# Shaping a minibinder for a Chryseobacterium DUF3347 protein

The target was a DUF3347 domain-containing protein from Chryseobacterium.

Target sequence: MKNLLSIFLISISLLLIGQKKYSTSEIFNTFPLGKASKVKIISYNTDFRGEFSLIPPPPNKKLDSIQLKEYYDNLKKPIKLIETISKENFKEIKESKTLNLAETLELSKLLFNTCGKFSSDLRETSMCFFPRNAILFYDEDDKVFDFLEICFECHRMQFFSEKATEVNGMCSNFYSKLEKYFQNKGLQTQYN

Starting minibinder: MTEAEERFLRKLPEAIAALREVLAIIAEEGRETGDLEETRRDIEAAIGFLERQYRAERRKVLRS

Computed backbone of the complex, before any changes:
């Protein structure tokens, strides 16, 4: 009866699950991309003394006490992105690139369709969050109305706005592909 | 308004109109739900983004 048909229906269902991709129309009907008139990617330092900042560990565990002090002293010179945006003081951002249409489309598909609507990889996150990069979304009045902070080292990201459509970053190649995108545009993505 | 800003504000609507003509051709050939469906959706998203860019640039020029 019955068992062959059931196995066949289960097999078809599994194939359909693998097709969970966003169309470009879906991506550009979501917040913030559906409102954006300009998209910019940036490199900056985060404020490690802020309530939600975490201090990254030293890159070399053999540092002496002087080198450790220098490492942490250099981390004390961050900007706080929300304050920079609120004051419109974009001179404190070290590197930036305004994306053209083709670059914006490429980035949007990378964000939403690398992992798709569902994640199969759940062990790629970290407890830290010290972002160095962000995506800025500008409205038609040339004001930043939302931004996505990205920590490539921590494998975490966060929208400023609570109403932003969640980006699925839970697959194993998401942050490496997104990091390469930033690097190919000339932006630094690693703390030094 | 600079010469470059004037050219941008003039040319961008022409590019959008050309993209709308491509959408009409895709539909006339009955391919909007077939082999060119993804292309159609990409062009629709691009038009929306370009229209927002046009309005943003126009507002910037009018404020300056």
């Amino acid at each position: 009866m019955k068992n062959l048909l059931s196995i066949f229906l289960i097999s078809i269902s599994l194939l359909l699950i693998g097709q969970k991709k966003y169309s470009t129309s879906e991506i550009f009907n979501t917040f913030p991309l559906g409102k954006a008139s300009k998209v910019k990617i940036i490199s900056y330092n985060t404020d490690f003394r802020g309530e939600f900042s975490l201090i990254p560990p030293p890159p070399n565990k053999k540092l002496d006490s002087i080198q450790l002090k220098e490492y942490y002293d250099n981390l004390k010179k961050p900007i706080k992105l929300i304050e920079t945006i609120s004051k419109e003081n974009f001179k404190e951002i070290k590197e930036s690139k305004t994306l053209n249409l083709a670059e914006t489309l490429e980035l949007s598909k990378l964000l939403f369709n690398t992992c798709g609507k569902f994640s199969s990889d759940l062990r790629e996150t970290s407890m830290c969050f010290f972002p160095r990069n962000a995506i800025l979304f500008y409205d038609e009045d040339d004001k930043v109305f939302d931004f996505l902070e990205i920590c490539f080292e921590c494998h975490r990201m966060q929208f400023f706005s609570e109403k932003a459509t969640e980006v699925n970053g839970m697959c194993s190649n998401f942050y490496s592909k997104l990091e390469k995108y930033f690097q190919n545009k000339g932006l630094q993505t690693q703390y030094n | 308004m600079t010469e470059a800003e004037e050219r941008f504000l003039r040319k961008l609507p022409e590019a959008i109109a050309a993209l709308r003509e491509v959408l009409a051709i895709i539909a006339e050939e009955g391919r909007e739900t077939g082999d060119l469906e993804e292309t159609r959706r990409d062009i629709e998203a691009a038009i929306g983004f370009l229209e927002r860019q046009y309005r943003a640039e126009r507002r910037k020029v009018l404020r300056s």

All structures and binding outcomes described here were computed predictions, and none was measured in an experiment.

## Binder position 42 and the first helix

The first mutant combined Ile16→Val with Asp42→Ser, and computed binding went down sharply. In the starting design, the binder's Asp42, on the second helix, made a hydrogen bond to the target's Thr24 and a salt bridge with its Lys109. Serine is shorter and uncharged, so it could not have kept that bridge. Ile16, on the binder's first helix, had no lasting target contact. The mutant could not be placed reliably on the target.

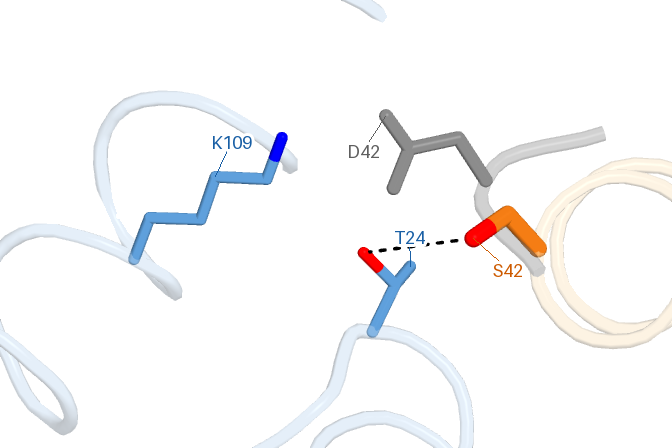
Asp42→Ser, with the old side chain in gray, the new one in orange and the target's Thr24 and Lys109 in blue. Throughout, dashed lines are the polar contacts of just the one model drawn; the discussion ignores those that don't recur across predictions.

Pairing Ile25→Glu with Asp42→Ser also made the modelled interaction much weaker than the start. The first swap put a charge at a hydrophobic first-helix position that had no stable hold on the target. Again, no dependable pose emerged.

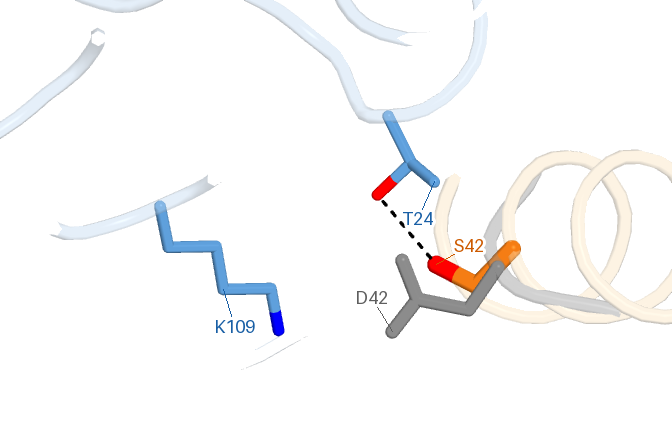
Asp42→Ser beside the target's Thr24 and Lys109.

With Ala15→Leu and Asp42→Ser, computed binding again fell a long way. The binder's Ala15 had lain outside the interface, and the mutant's placement was uncertain. The swap shared by all three mutants suggested that the starting pose depended on Asp42, although it was never changed alone. The starting design remained the running best.

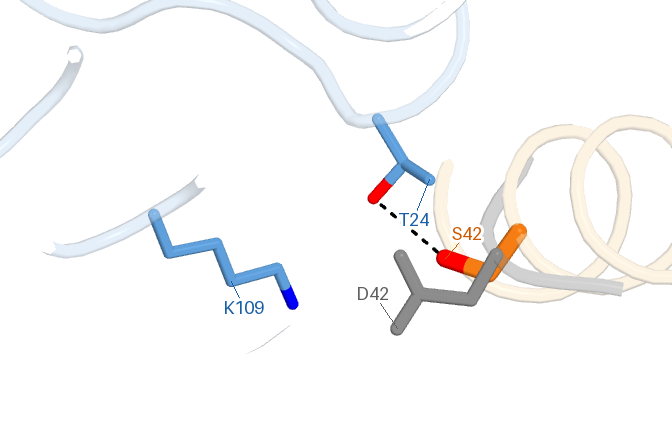
The binder's Asp42→Ser swap, with target residues Thr24 and Lys109.

## The frame behind the binding face

Next came Gly30→Ala in the first helix and Leu36→Pro in the second, and the modelled interaction got much stronger. Neither position made a lasting target contact before or after, yet the interface shifted. The binder's first helix came into play, with Ala18, Glu21 and Val22 settling against the target's Asn100, Ala102 and Leu101, respectively. The binder's Asp42 gave up its hydrogen bond to target Thr24 and its bridge to target Lys109, and hydrogen-bonded to target Ser25 instead.

Alanine favors a helix more than glycine does, and proline can suit a helix's beginning, so the swaps may have steadied the two helices in a better arrangement. Their separate effects were unknown. Both were carried forward in the new running best.

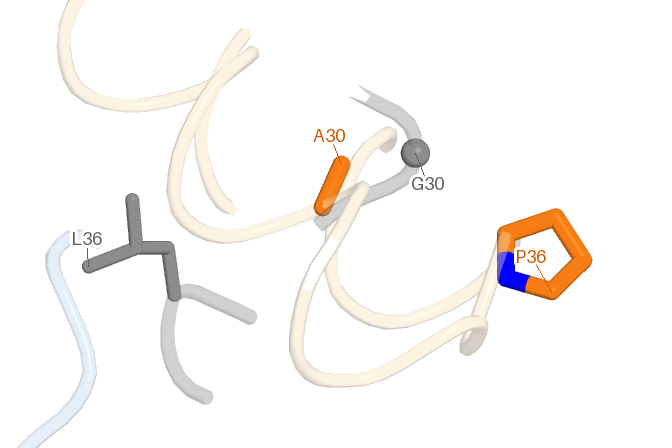
Gly30→Ala and Leu36→Pro, with the old binder laid onto the new pose.

## Around the target's Ser25, Ser37 and Lys109

Arg41→Ala, Asp42→Ser and Ala56→Gly together left computed binding about level with the running best. The binder's Ser42 rested against the target's Thr24 and Ser25 and kept the hydrogen bond to the Ser25 backbone. With no salt bridge left to preserve at this position, a small neutral side chain apparently sufficed. Binder position 41 only grazed Ser25 either way, while Gly56 lost most of alanine's contact with target Glu140. The swaps were not kept.

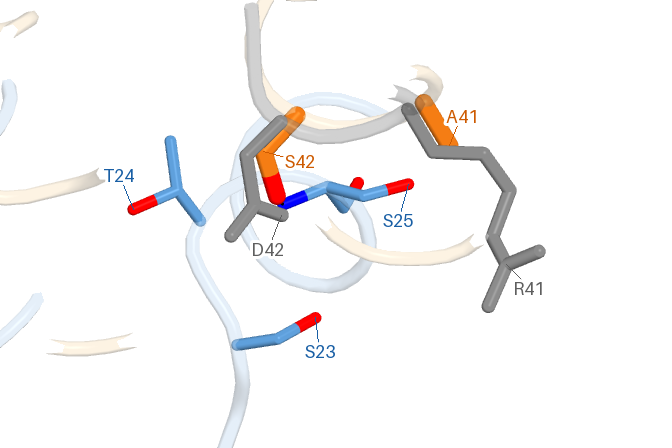
Asp42→Ser and Arg41→Ala near the target's Ser23, Thr24 and Ser25.

A mutant carrying Gln53→Asn and Ala56→Gly made little difference to the modelled interaction. On the binder's second helix, Gln53 had only brushed the target's Ser37, whereas the shorter asparagine hydrogen-bonded to its backbone. Glycine, lacking alanine's methyl group, again loosened the contact with target Glu140. A small gain and a small loss may have cancelled, and the running best stood.

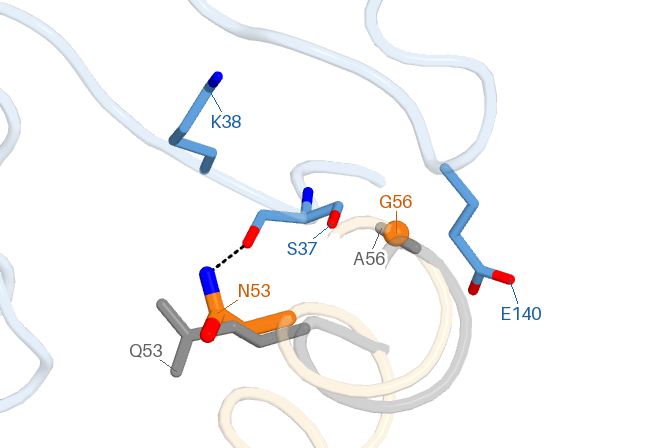
Ala56→Gly and Gln53→Asn with the target's Ser37, Lys38 and Glu140.

After Ile25→Glu, Arg41→Ala and Arg58→Tyr, computed binding was essentially unchanged. In the running best, the binder's Ile25 lay against the target's Leu105. Glutamate exchanged that hydrophobic contact for a salt bridge with target Lys109, plausibly an even trade. Binder position 41 stayed at the fringe, and position 58 had no regular target contact with either side chain. This mutant was set aside.

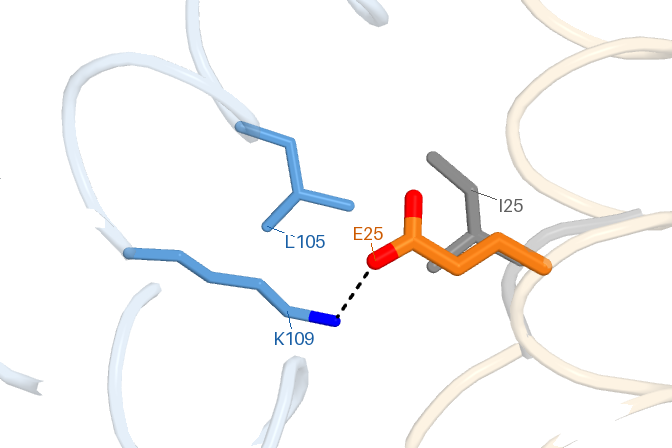
Ile25→Glu alongside the target's Leu105 and Lys109.

## The target's Phe28, Leu101 and their surroundings

The swaps Asp42→Glu, Phe49→Trp and Leu50→Ala weakened the modelled interaction greatly. The binder's Phe49 had nestled among the target's Phe28, Ala36, Ser37, Leu101 and Thr104. Tryptophan kept only Phe28 and Leu101, and the small Ala50 scarcely reached Leu101, which leucine had rested against. The binder's Glu42 still met target Thr24 and Ser25, but its Arg52 lost a hydrogen bond to the backbone of target Leu33. The larger ring may have fitted poorly and disturbed its neighbors, though the three swaps could not be separated.

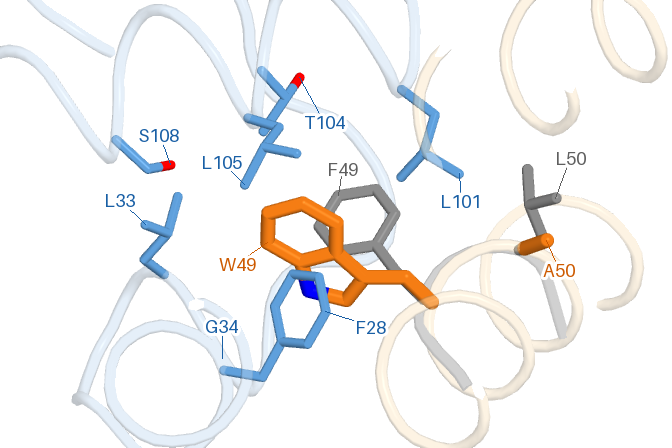
Phe49→Trp and Leu50→Ala among the target's Phe28, Leu33, Gly34, Leu101, Thr104, Leu105 and Ser108.

Arg41→Ile, Asp42→Phe and Arg55→Gln sent computed binding far down. No trustworthy pose remained, so only the old contacts offered clues. A phenylalanine side chain could not reproduce the hydrogen bonds from binder Asp42 to target Ser25, and might have crowded that polar spot. Neutral glutamine could not replace the salt bridge from binder Arg55 to target Glu140. Either loss could have contributed.

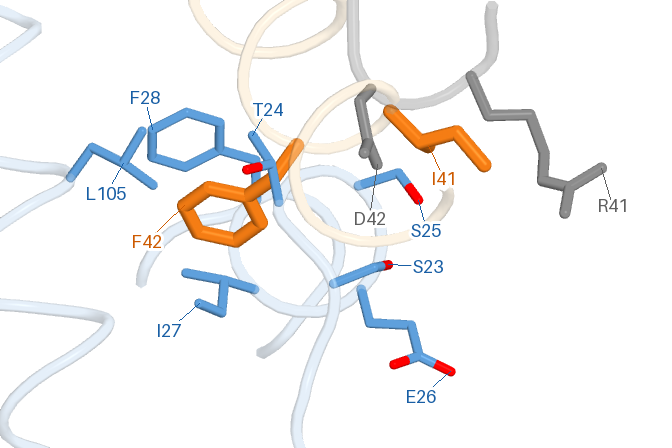
Asp42→Phe and Arg41→Ile laid onto the earlier design's pose, with target residues Ser23 through Phe28 and Leu105.

When Leu19→Ala, Ala45→Arg and Lys60→Glu were combined, the modelled interaction became much weaker. The binder's small Ala45 had fitted against the target's Ser25 and Phe28. Arginine added hydrogen bonds to target Ser25 and Asn29, but binder Glu38 lost its contact with target Ser23, as did binder Phe49 with target Ala36. The long side chain may have wedged the surfaces apart. The swap at position 60 also removed a salt bridge to target Asp142, while position 19 only skimmed target Leu101 before and after.

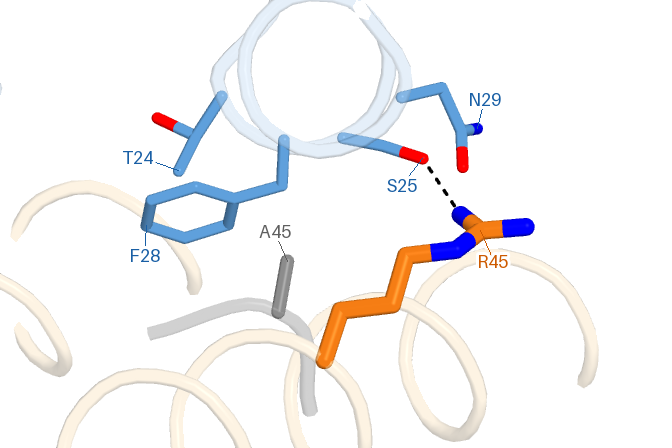
Ala45→Arg with the target's Thr24, Ser25, Phe28 and Asn29.

Leu19→Tyr with Ile25→Glu brought a steep drop in computed binding. The binder's Glu25 again left the target's Leu105 for a bridge to Lys109, an exchange tolerated earlier, so suspicion fell on the tyrosine. Yet it made only glancing contact with target Leu101, just as leucine had. These contacts did not explain the drop. One possibility was that the ring upset packing between the binder's helices, since its Phe49 and Arg52 slipped away from target Ala36 and Gly34.

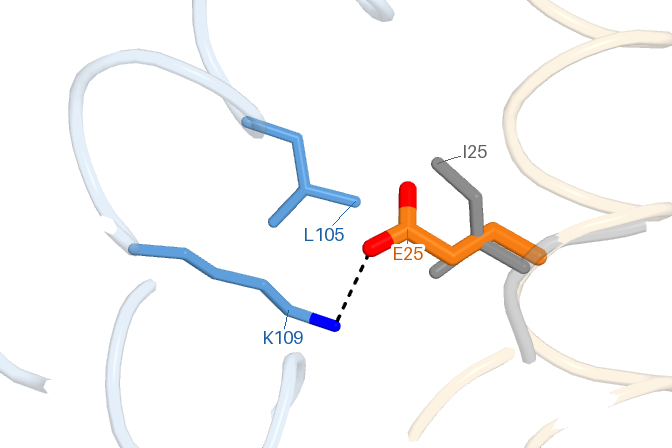
Ile25→Glu next to target residues Leu105 and Lys109.

## Polar contacts along both helices

With Glu29→Asn and Arg52→Tyr, the modelled interaction got far weaker. The binder's Arg52 had hydrogen-bonded to the backbone of the target's Leu33, Gly34 and Ala36. Arginine can donate to several carbonyl oxygens at once, which tyrosine's single hydroxyl cannot match. Asparagine, meanwhile, lacked the charge that had paired binder Glu29 with target Lys109. Both losses were plausible causes, but there was no reliable pose to inspect. The running best still carried only Gly30→Ala and Leu36→Pro.

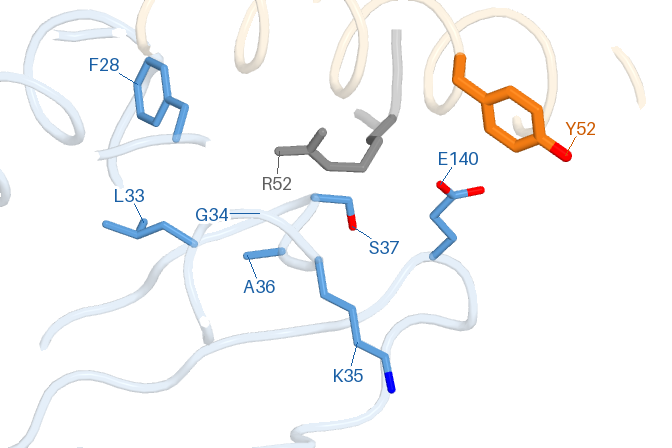
Arg52→Tyr laid onto the earlier design's pose, with the target's Phe28, Leu33 through Ser37, and Glu140.

The next mutant joined Asp42→Ser, Leu50→Phe and Val61→Tyr, and computed binding went up. The binder's Ser42 sat against the target's Thr24 and Ser25, keeping the hydrogen bond to the Ser25 backbone, and binder Glu29 gained one to the Thr24 backbone. However, the new Phe50 touched target Leu101 less than leucine had, position 61 stayed off the interface, and binder Lys60 lost its bridge to target Asp142.

The contacts gave no clear reason for the gain, especially as the same serine and Glu29 contacts had appeared in a mutant that changed nothing overall. All three swaps entered the running best.

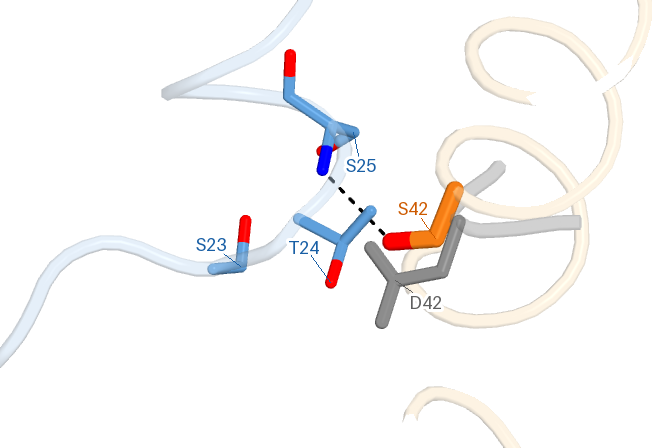
Asp42→Ser with the target's Ser23, Thr24 and Ser25.

## The center and margins of the binding face

Glu6→Arg and Ala27→Glu left the modelled interaction about as strong as in this new running best. Neither first-helix position engaged the target before or after, which probably explained why the changes in charge mattered so little. The bridge from binder Lys60 to target Asp142 returned without evident benefit, and neither swap was retained.

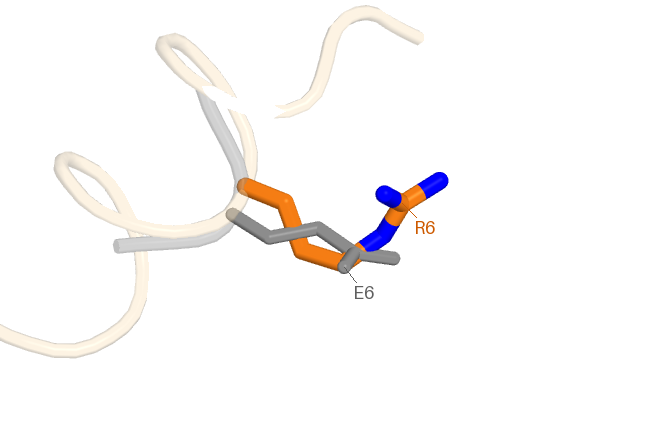
Glu6→Arg, with no target residue close enough to be drawn.

For Ala46→Val, Phe49→Leu and Gln53→Leu, computed binding went down. The binder's Leu49 still reached the target's Phe28, Leu101 and Thr104, but not Ala36 or Ser37. Position 46 shifted from target Phe28 to Leu101, and position 53 largely lost touch with target Ser37. Leucine may have filled the site less well than a flat aromatic ring, although the other swaps could have shared the blame. The running best was unchanged.

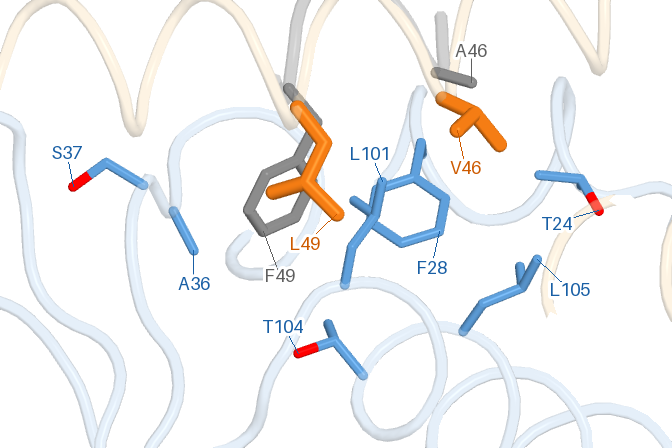
Phe49→Leu and Ala46→Val among the target's Thr24, Phe28, Ala36, Ser37, Leu101, Thr104 and Leu105.

Under Ala24→Arg, Ile25→Glu and Ala56→Gly, the modelled interaction held roughly steady. Binder position 25 once more traded the target's Leu105 for a salt bridge with Lys109, and glycine at 56 only grazed target Ser37 and Glu140. The new arginine, like the alanine before it, found no lasting partner on the target. These swaps were not adopted.

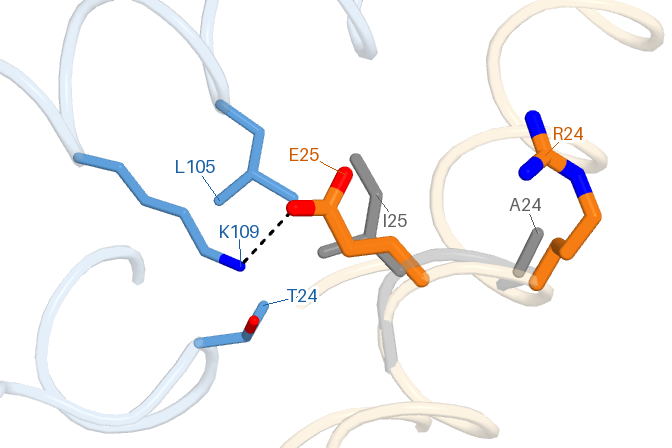
Ile25→Glu and Ala24→Arg with the target's Thr24, Leu105 and Lys109.

Ile16→Val, Arg41→Glu and Ser64→Gln produced no real change in computed binding. Binder position 16 and the terminal position 64 stayed clear of the interface, and position 41 merely brushed target Ser25 with either charge. Their marginal roles probably accounted for the tolerance, and the running best stayed in place.

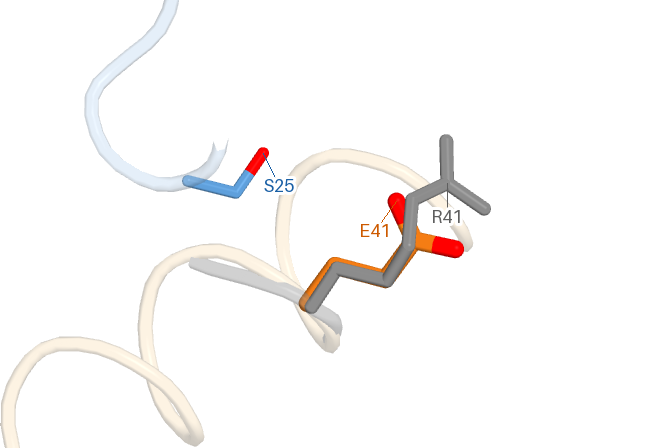
Arg41→Glu beside the target's Ser25.

## The whole interface

The best design overall carried Gly30→Ala, Leu36→Pro, Asp42→Ser, Leu50→Phe and Val61→Tyr. Its computed binding was far above that of the start, and its interface was predicted with confidence.

Final sequence: MTEAEERFLRKLPEAIAALREVLAIIAEEARETGDPEETRRSIEAAIGFFERQYRAERRKYLRS

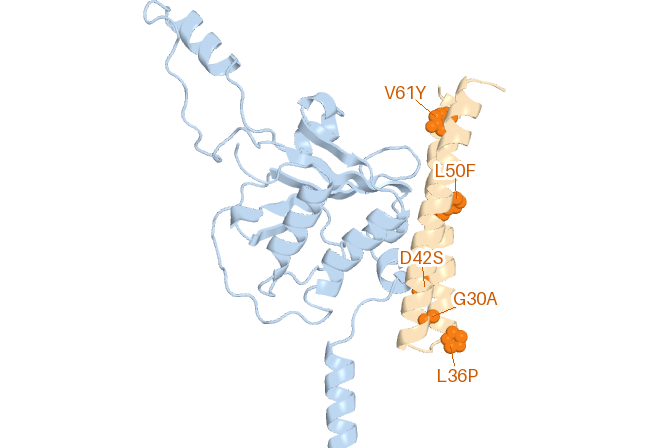
The final complex, with the target in pale blue, the binder in pale orange and side chains that differ from the start as orange spheres.

The predictions favored a binder that laid both helices on the target, an arrangement that arrived with Ala30 and Pro36 together. At its center, binder Phe49 fitted among the target's Phe28, Leu101 and Thr104, with small alanines at binder positions 45 and 46 against Phe28. On the first helix, hydrophobic Val22 covered target Leu101, Ala102 and Leu105, while position 25 could use isoleucine against Leu105 or, in some combinations, glutamate against Lys109.

Around that center, the favored polar groups had specific partners. Binder Arg52 bonded to the backbone of target Leu33, Gly34 and Ala36, binder Arg55 and Arg59 met the target's acidic Glu140 and Asp141 loop, and binder Glu29 paired with target Lys109. The binder's Glu38 and a small polar residue at 42 held the target's Ser23 to Ser25 stretch, with serine accepted at 42 only once both helices were engaged.

The predictions disfavored mutants that resized binder Phe49, put bulk at 42 or 45, replaced Leu19, or removed the charges at 29, 52 or 55. Each of those swaps came with others, so these cautions were inferences. Overall, the models favored a snug hydrophobic center ringed by matched polar partners, and an extra hydrogen bond or salt bridge did not by itself ensure stronger predicted binding.